# Mutating a minibinder against a Lewinellaceae four helix bundle protein

Target, a four helix bundle protein from Lewinellaceae: MTINNLPKYELYEEGSQIRRSSKSVKSTLVEGYGRRQYKQDFVKFLIYSLASNDETIDHLENLYRTKSLKEVQIYEDLHKRLITLGKKLNLFLQSVEKYHRSIK

Starting binder: QNFSSEEDITLDQLIDAFSKHGPNASPEYIRDVAEELKDFLDMQVMLGEALETGNPEEGAREILEMMRRRRRARQ

A model of the two together, with the target as the first chain:
């Protein structure tokens, strides 16, 4: 079983990491929505979602730096969109912090 | 089934969350914000899948085209 050489391992590992972090943005948001009646639970999972988006940005930057993603225009467009998603998640978090009332 | 959709949140759920647990805003504004957020969330899933295949340029191009088509269809 020697089909996994070093470059293939690095690509698989980077792909696995970005896939996991990108899916986590949605899965933590789903969990927060399910607990939306309780402000602190909802806020907690929105924070996790924002952190997962930050991790995805870091992974994308690494793929570009290592030339696994080479086209600068594609990289810049995706990077801008991920930054924009982070801003939207943060505004959502701030809105929940400001307007949400917990159910006891 | 509010929690049966594993790892996915729907547009209606985003609208519900903004309406009930966010600022008082017009239904049009809330829907616009929810639709944009949904598009970016879907982009996230597609990005993870594209990088798993090892062809990030082609996958990323398809994602960007899909996002443009969704925005045009709403406007």
């Amino acid at each position: 079983m020697t089909i996994n050489n070093l470059p293939k391992y690095e690509l698989y590992e980077e792909g696995s990491q970005i896939r996991r972090s990108s899916k986590s943005v949605k899965s933590t948001l789903v969990e927060g929505y399910g607990r939306r009646q309780y402000k602190q639970d909802f806020v907690k999972f929105l924070i996790y979602s924002l952190a997962s988006n930050d991790e995805t940005i870091d992974h994308l930057e690494n793929l570009y730096r290592t030339k696994s993603l080479k086209e600068v225009q594609i990289y810049e467009d995706l990077h801008k969109r991920l930054i924009t998603l982070g801003k939207k998640l943060n505004l959502f978090l701030q809105s929940v912090e400001k307007y949400h009332r917990s159910i006891k | 089934q509010n929690f049966s959709s594993e790892e996915d949140i729907t547009l209606d759920q985003l609208i519900d969350a903004f309406s009930k647990h966010g600022p008082n805003a017009s239904p049009e504004y809330i829907r616009d914000v929810a639709e944009e957020l949904k598009d970016f969330l879907d982009m996230q899933v597609m990005l993870g899948e594209a990088l798993e295949t090892g062809n990030p340029e082609e996958g990323a191009r398809e994602i960007l085209e899909m996002m443009r088509r969704r925005r045009r269809a709403r406007q």

All structures and binding changes here were computed, and none was confirmed by measurement.

## P23D

With P23D applied, predicted binding fell. The binder's loop residue Pro23 had rested against target Tyr99, and the variant could not be docked reliably. Aspartate probably made a poorer partner for an aromatic ring and gave up proline's rigidity.

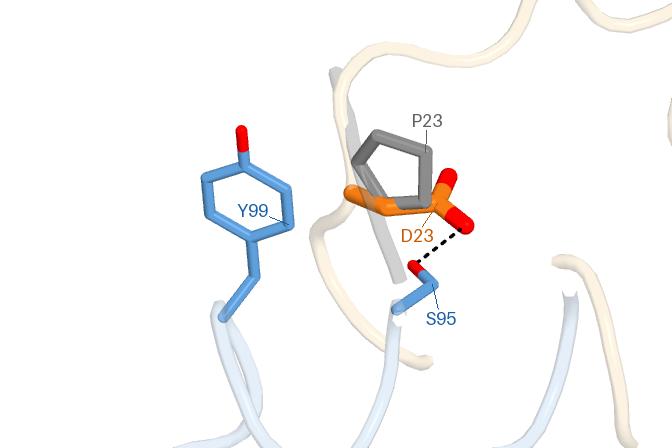
P23D near target Ser95 and Tyr99, with the old side chain gray, the new one orange and target residues blue. These views use one predicted model apiece and draw its polar contacts as dashes; only those that persist from model to model count as bonds in the text.

## A60S

The computed verdict on A60S was worse binding, with no dependable pose. Ala60, in binder helix 3, had touched target Leu78, so a hydroxyl may have been unwelcome in this hydrophobic spot.

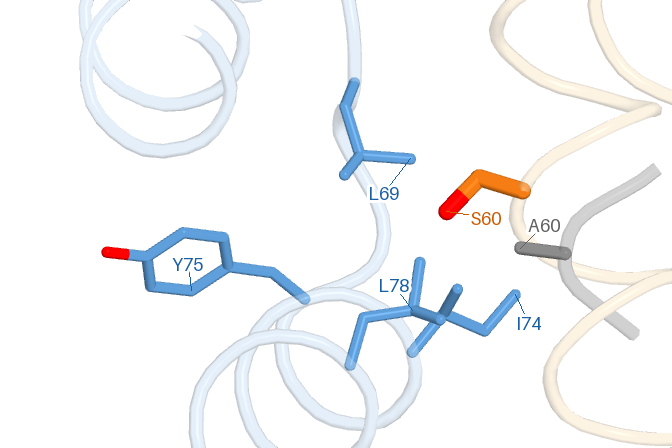
A60S laid onto the earlier pose, near target Leu69, Ile74, Tyr75 and Leu78.

## L14V

For L14V, the prediction was much weaker binding than the running best, and the pose was uncertain. Leu14 in binder helix 1 had only grazed target Leu29, too little to explain the drop. Valine may have disturbed the binder's own packing.

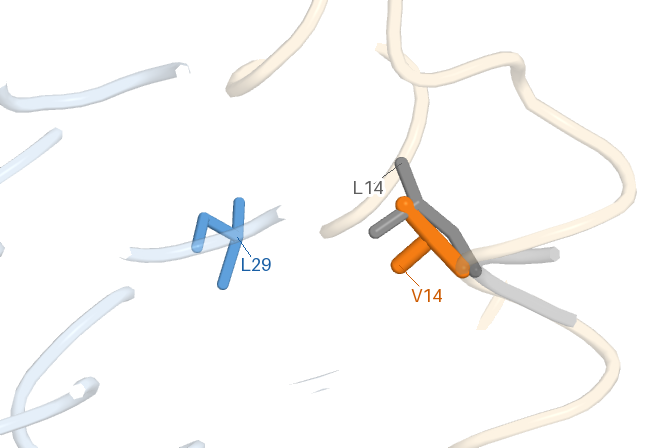
L14V beside target Leu29.

## L64I

Predicted affinity after L64I dropped sharply, and no clear pose emerged. Leu64 in binder helix 3 had lain against target Asp77, Leu78 and Arg81. Isoleucine is equally hydrophobic but branches nearer the backbone, which suggests that shape mattered.

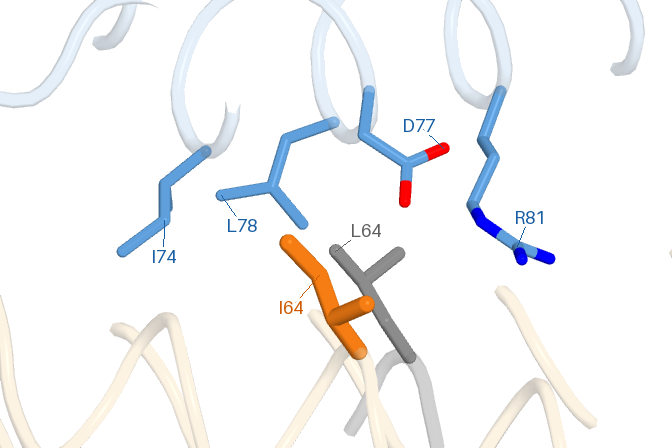
L64I near target Ile74, Asp77, Leu78 and Arg81.

## G22N

The binder bearing G22N was predicted to stick about as well as the running best. Its loop residue Gly22 had brushed target Ser95 and Tyr99, whereas Asn22 touched target Leu11 and hydrogen-bonded to the Ser68 backbone. This was a different pose, so it said little about the original site, and the mutation was not kept.

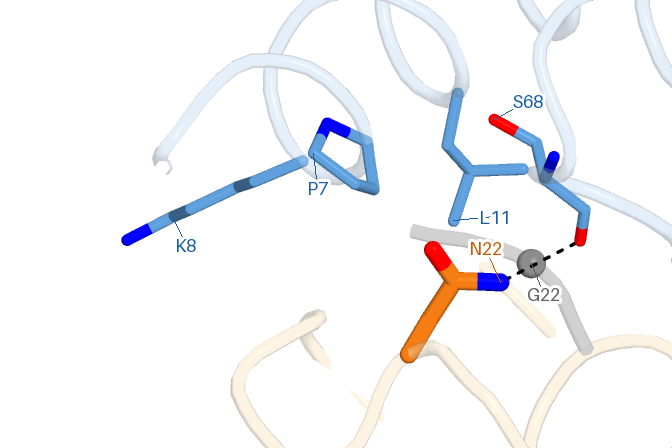
G22N with the old binder laid onto the new pose, near target Pro7, Lys8, Leu11 and Ser68.

## E57W

With E57W in place, modelled binding was reduced. Glu57 in binder helix 3 had sat against the target's Leu69, Lys70 and Glu71 loop, hydrogen-bonding to the backbone of the latter two. The variant lacked a reliable pose, perhaps because tryptophan was too bulky there.

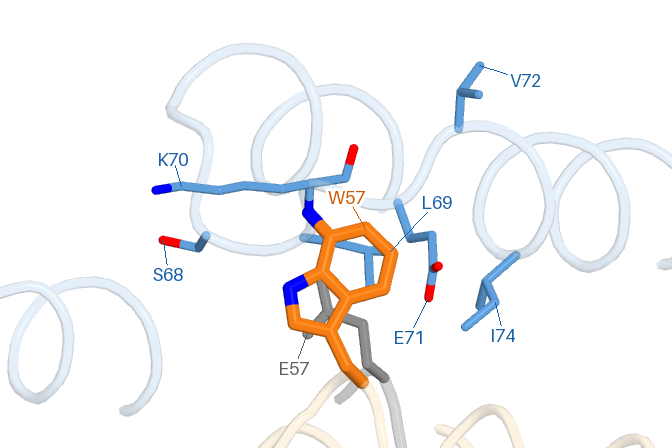
E57W beside the target stretch from Ser68 to Ile74.

## E57Q

The predicted verdict on E57Q was improved binding, and it became the running best. Gln57 still lay against target Leu69, Lys70 and Glu71, though the backbone hydrogen bonds were absent in this model, as was binder Ile9's contact with target Tyr33. Glutamine plausibly removed a negative charge near target Glu71 while, unlike tryptophan, keeping glutamate's shape.

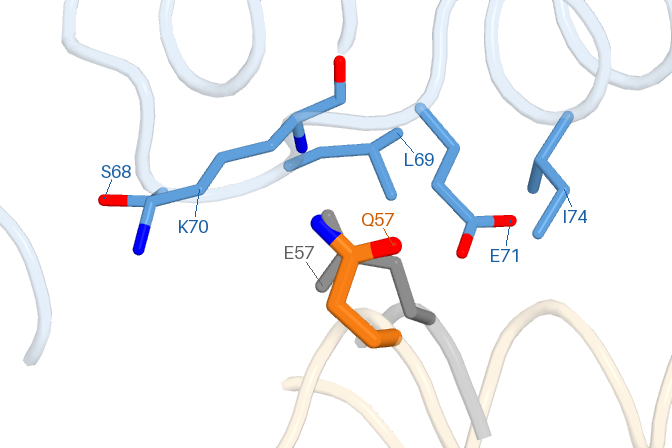
E57Q near target Ser68, Leu69, Lys70, Glu71 and Ile74.

## D16T+Q44K+Q57W

For D16T+Q44K+Q57W, the computed call was weaker binding, with the pose unresolved. Binder Asp16 had hydrogen-bonded to target Tyr33 and paired with Arg36. Gln44, in binder helix 2, had hydrogen-bonded to target Ser22, Asn53 and Thr56, and binder Gln57 had met the target loop. Any of the replacements could have cost binding.

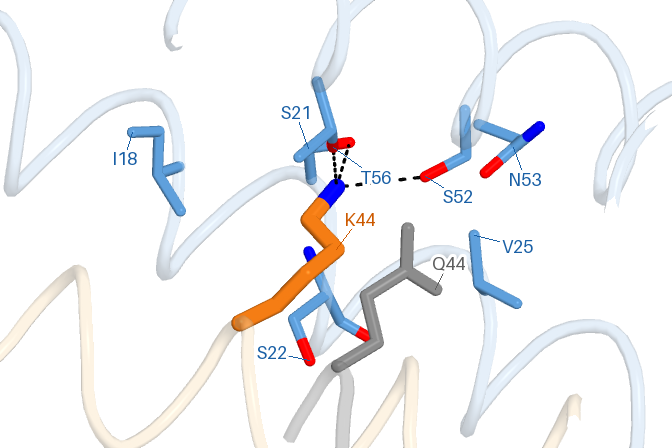
Q44K among target Ile18, Ser22, Val25, Asn53 and Thr56.

## A17I+E36F+L64A

Expected affinity after A17I+E36F+L64A was far lower, and docking was inconclusive. Binder Ala17 had fitted against target Tyr33 and Phe92, binder Glu36 had formed a salt bridge with target Lys88, and binder Leu64 had covered the patch around target Leu78. Crowding, lost charge pairing and lost packing were all possible and could not be separated.

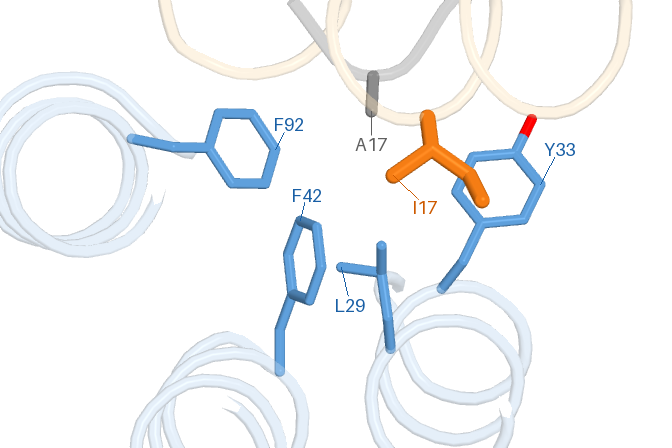
A17I near target Leu29, Tyr33, Phe42 and Phe92.

## D16I

The binder bearing D16I was predicted to stick far worse than the running best, and had no trustworthy pose. Isoleucine could reproduce neither binder Asp16's hydrogen bond to target Tyr33 nor its salt bridge with Arg36, so this helix 1 position probably needed polar chemistry.

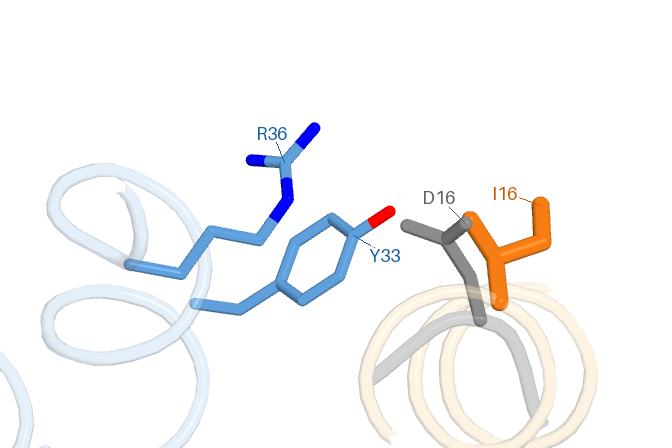
D16I laid onto the earlier pose, beside target Tyr33 and Arg36.

## K20M+F40T+Q57E

With K20M+F40T+Q57E applied, computed binding declined and the pose became uncertain. Binder Lys20 had no consistent target contact, but Phe40 in helix 2 had spanned target Arg81, Thr84, Leu85 and Lys88, a surface threonine could hardly cover. Q57E also undid the earlier gain, so the cause remained ambiguous.

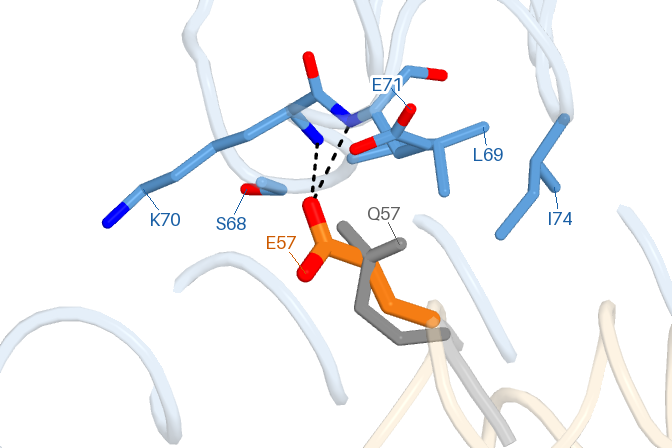
Q57E near target Ser68, Leu69, Lys70, Glu71 and Ile74.

## S4Y+Q13N+I63N

The modelled verdict on S4Y+Q13N+I63N was much worse binding, without a settled pose. In the binder, Ser4 had no lasting target contact, Gln13 had leaned on target Tyr33, and Ile63 had only skimmed target Leu78. Such modest contacts did not explain the loss, though asparagine in two helices may have destabilized the fold.

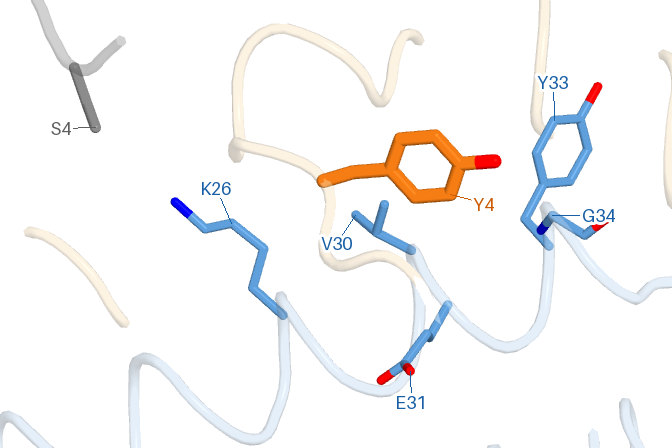
S4Y laid onto the earlier pose, near target Lys26, Val30, Glu31 and Tyr33.

## E52D

For E52D, the prediction was stronger binding, making it the running best. The binder's loop residue Glu52 had formed a salt bridge with target Arg19. Asp52 kept it, while also touching target Gly15 and hydrogen-bonding to the Ser16 backbone. The shorter acid seemed to fit more closely, even though binder Met43 lost contact with target Leu82 and binder Gln44 lost its hydrogen bond to target Thr56.

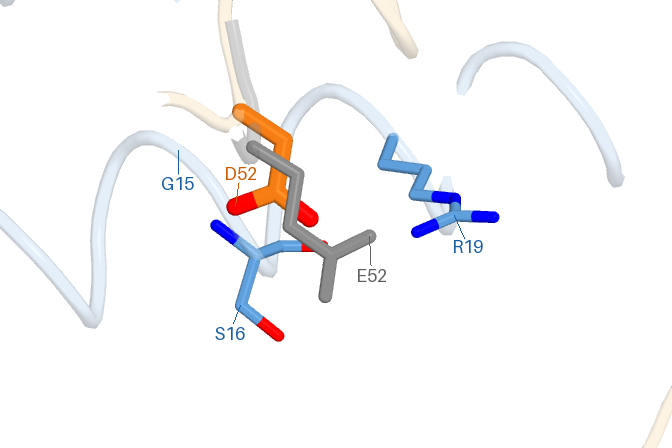
E52D beside target Gly15, Ser16 and Arg19.

## K20E+H21F+V45E

Predicted affinity after K20E+H21F+V45E improved, and all three were carried forward. In the binder's loop, Phe21 retained the histidine's contacts with target Phe42, Ser95 and His100 and added Arg36 and Val96. In binder helix 2, Val45 had simply touched target Lys26, whereas Glu45 formed salt bridges with Lys23 and Lys26. Binder residue 20 stayed peripheral, now grazing target Arg36.

Binder Gln44 also gained a hydrogen bond to the target Ser22 backbone while losing Asn53 and Leu82. Fuller aromatic packing and complementary charge were both plausible contributors, but no mutation was tested alone.

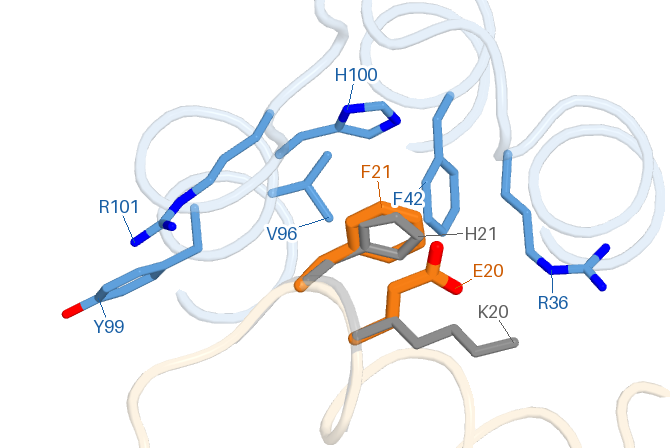
H21F and K20E near target Arg36, Phe42, Val96, Tyr99 and His100.

## N2L

The binder bearing N2L was expected to stick about as well as the running best, which stayed unchanged. Neither side chain at this position near the binder's N-terminus engaged the target consistently.

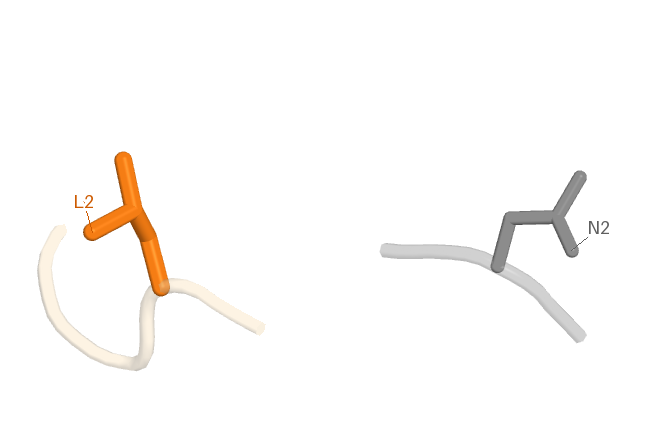
N2L with the old binder laid onto the new pose, and no target residue close enough to draw.

## Q13E+F21L+P23L

With Q13E+F21L+P23L applied, predicted binding fell steeply. Binder Glu13 only brushed target Tyr33, where glutamine had packed. Binder Leu21 kept just Arg36 of phenylalanine's target partners, and Leu23 met target Val96 where proline had met Tyr99.

Binder Gln57 gained contact with target Lys70, but binder Asp16 lost its hydrogen bond to Tyr33, Ala17 left Phe92, and Glu36 no longer packed against Lys88. This side of the interface appeared to loosen, though no single mutation could be blamed.

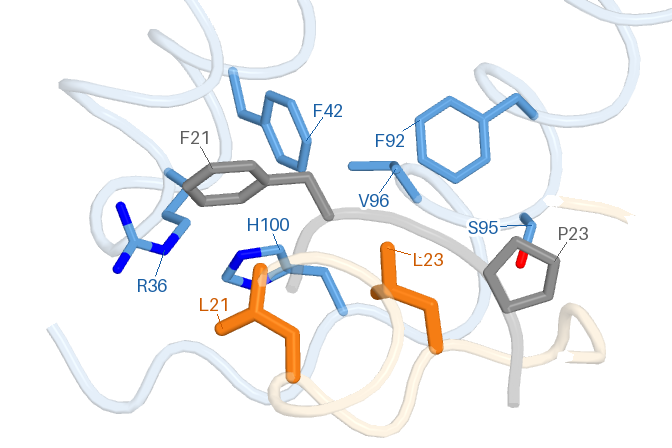
F21L and P23L with the old binder laid onto the new pose, near target Arg36, Phe42, Val96 and His100.

## L37V

The computed verdict on L37V was worse binding. Leu37 in binder helix 2 had reached target Phe92, while the shorter valine touched Lys88 instead. Binder Phe21 picked up Phe92, and binder Gln44 traded its hydrogen bond to the target Ser22 backbone for one to Thr56. These shifts apparently did not make up for leucine's reach.

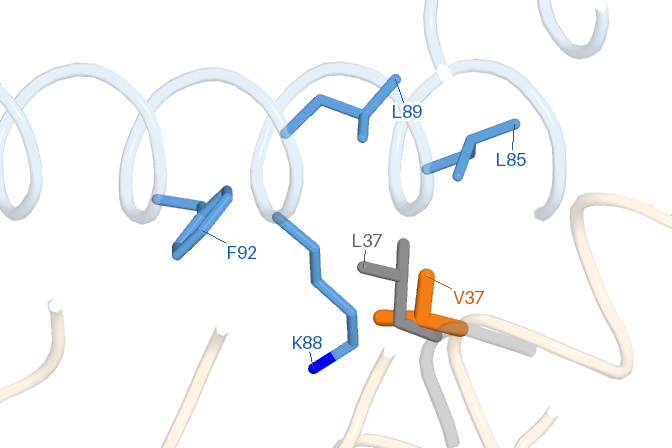
L37V near target Leu85, Lys88, Leu89 and Phe92.

## V33L

For V33L, the predicted call was weaker binding. Neither residue at this binder helix 2 position held a target contact, but nearby Glu36 stopped packing against target Lys88. The larger side chain may have acted indirectly by nudging the helix.

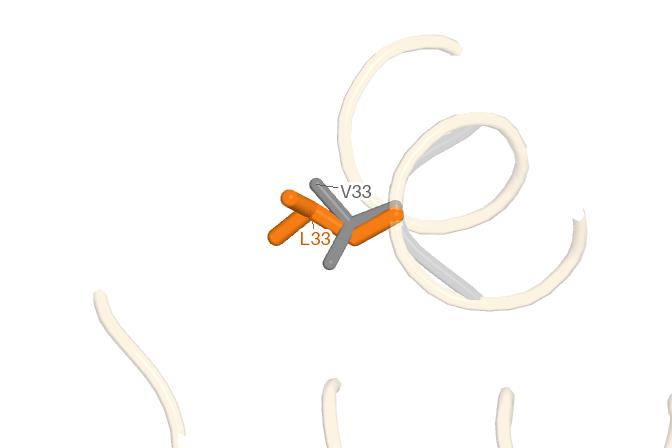
V33L, with no target residue close enough to draw.

## Y29F

Modelled affinity after Y29F was essentially unchanged, and the mutation was not kept. Removing the hydroxyl in binder helix 2 involved no persistent target contact, before or after.

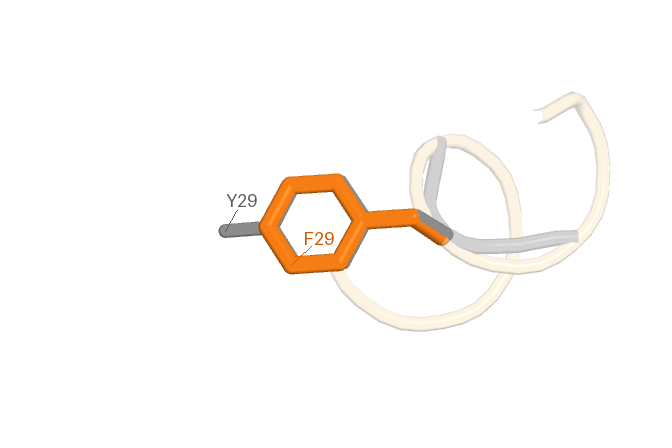
Y29F, with no target residue within drawing range.

## The overall best design and what the target wants

The best design carried K20E+H21F+V45E+E52D+E57Q. It was predicted to bind far better than the start, with a confidently modelled interface.

Final binder: QNFSSEEDITLDQLIDAFSEFGPNASPEYIRDVAEELKDFLDMQEMLGEALDTGNPQEGAREILEMMRRRRRARQ

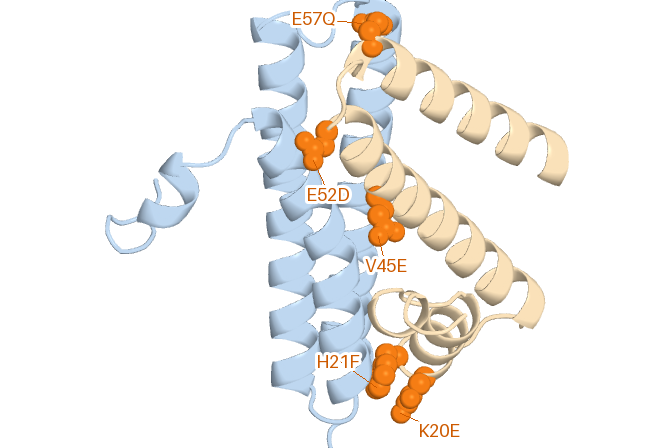
The final complex, with the target pale blue, the binder pale orange and side chains that differ from the start as orange spheres.

The predictions favored well-fitted hydrophobic side chains along the target's helices: binder Leu37 against target Phe92, Leu64 against the Leu78 patch, and a small nonpolar Ala60. Binder Pro23 suited target Tyr99. Binder Phe21, near target Phe42 and Val96, and Phe40, over target Leu85, also made broad contacts, but were only changed in combinations.

Around that packing, the models favored acids facing the target's basic residues. Binder Asp52 suited target Arg19, Glu45 paired with Lys23 and Lys26 (its benefit was not isolated), and Glu36 paired with Lys88. Binder Asp16 offered polar chemistry to target Tyr33. Beside target Glu71, the preference was for neutral binder Gln57, which hydrogen-bonded to the loop backbone in the final model.

The predictions argued against a hydrophobic residue at binder position 16, aspartate at 23, serine at 60, and a bulky ring or negative charge at 57. They also disfavored swapping leucine for a beta-branched residue at 14, 37 or 64, and enlarging Val33, so even conservative mutations with little direct target contact could carry a cost.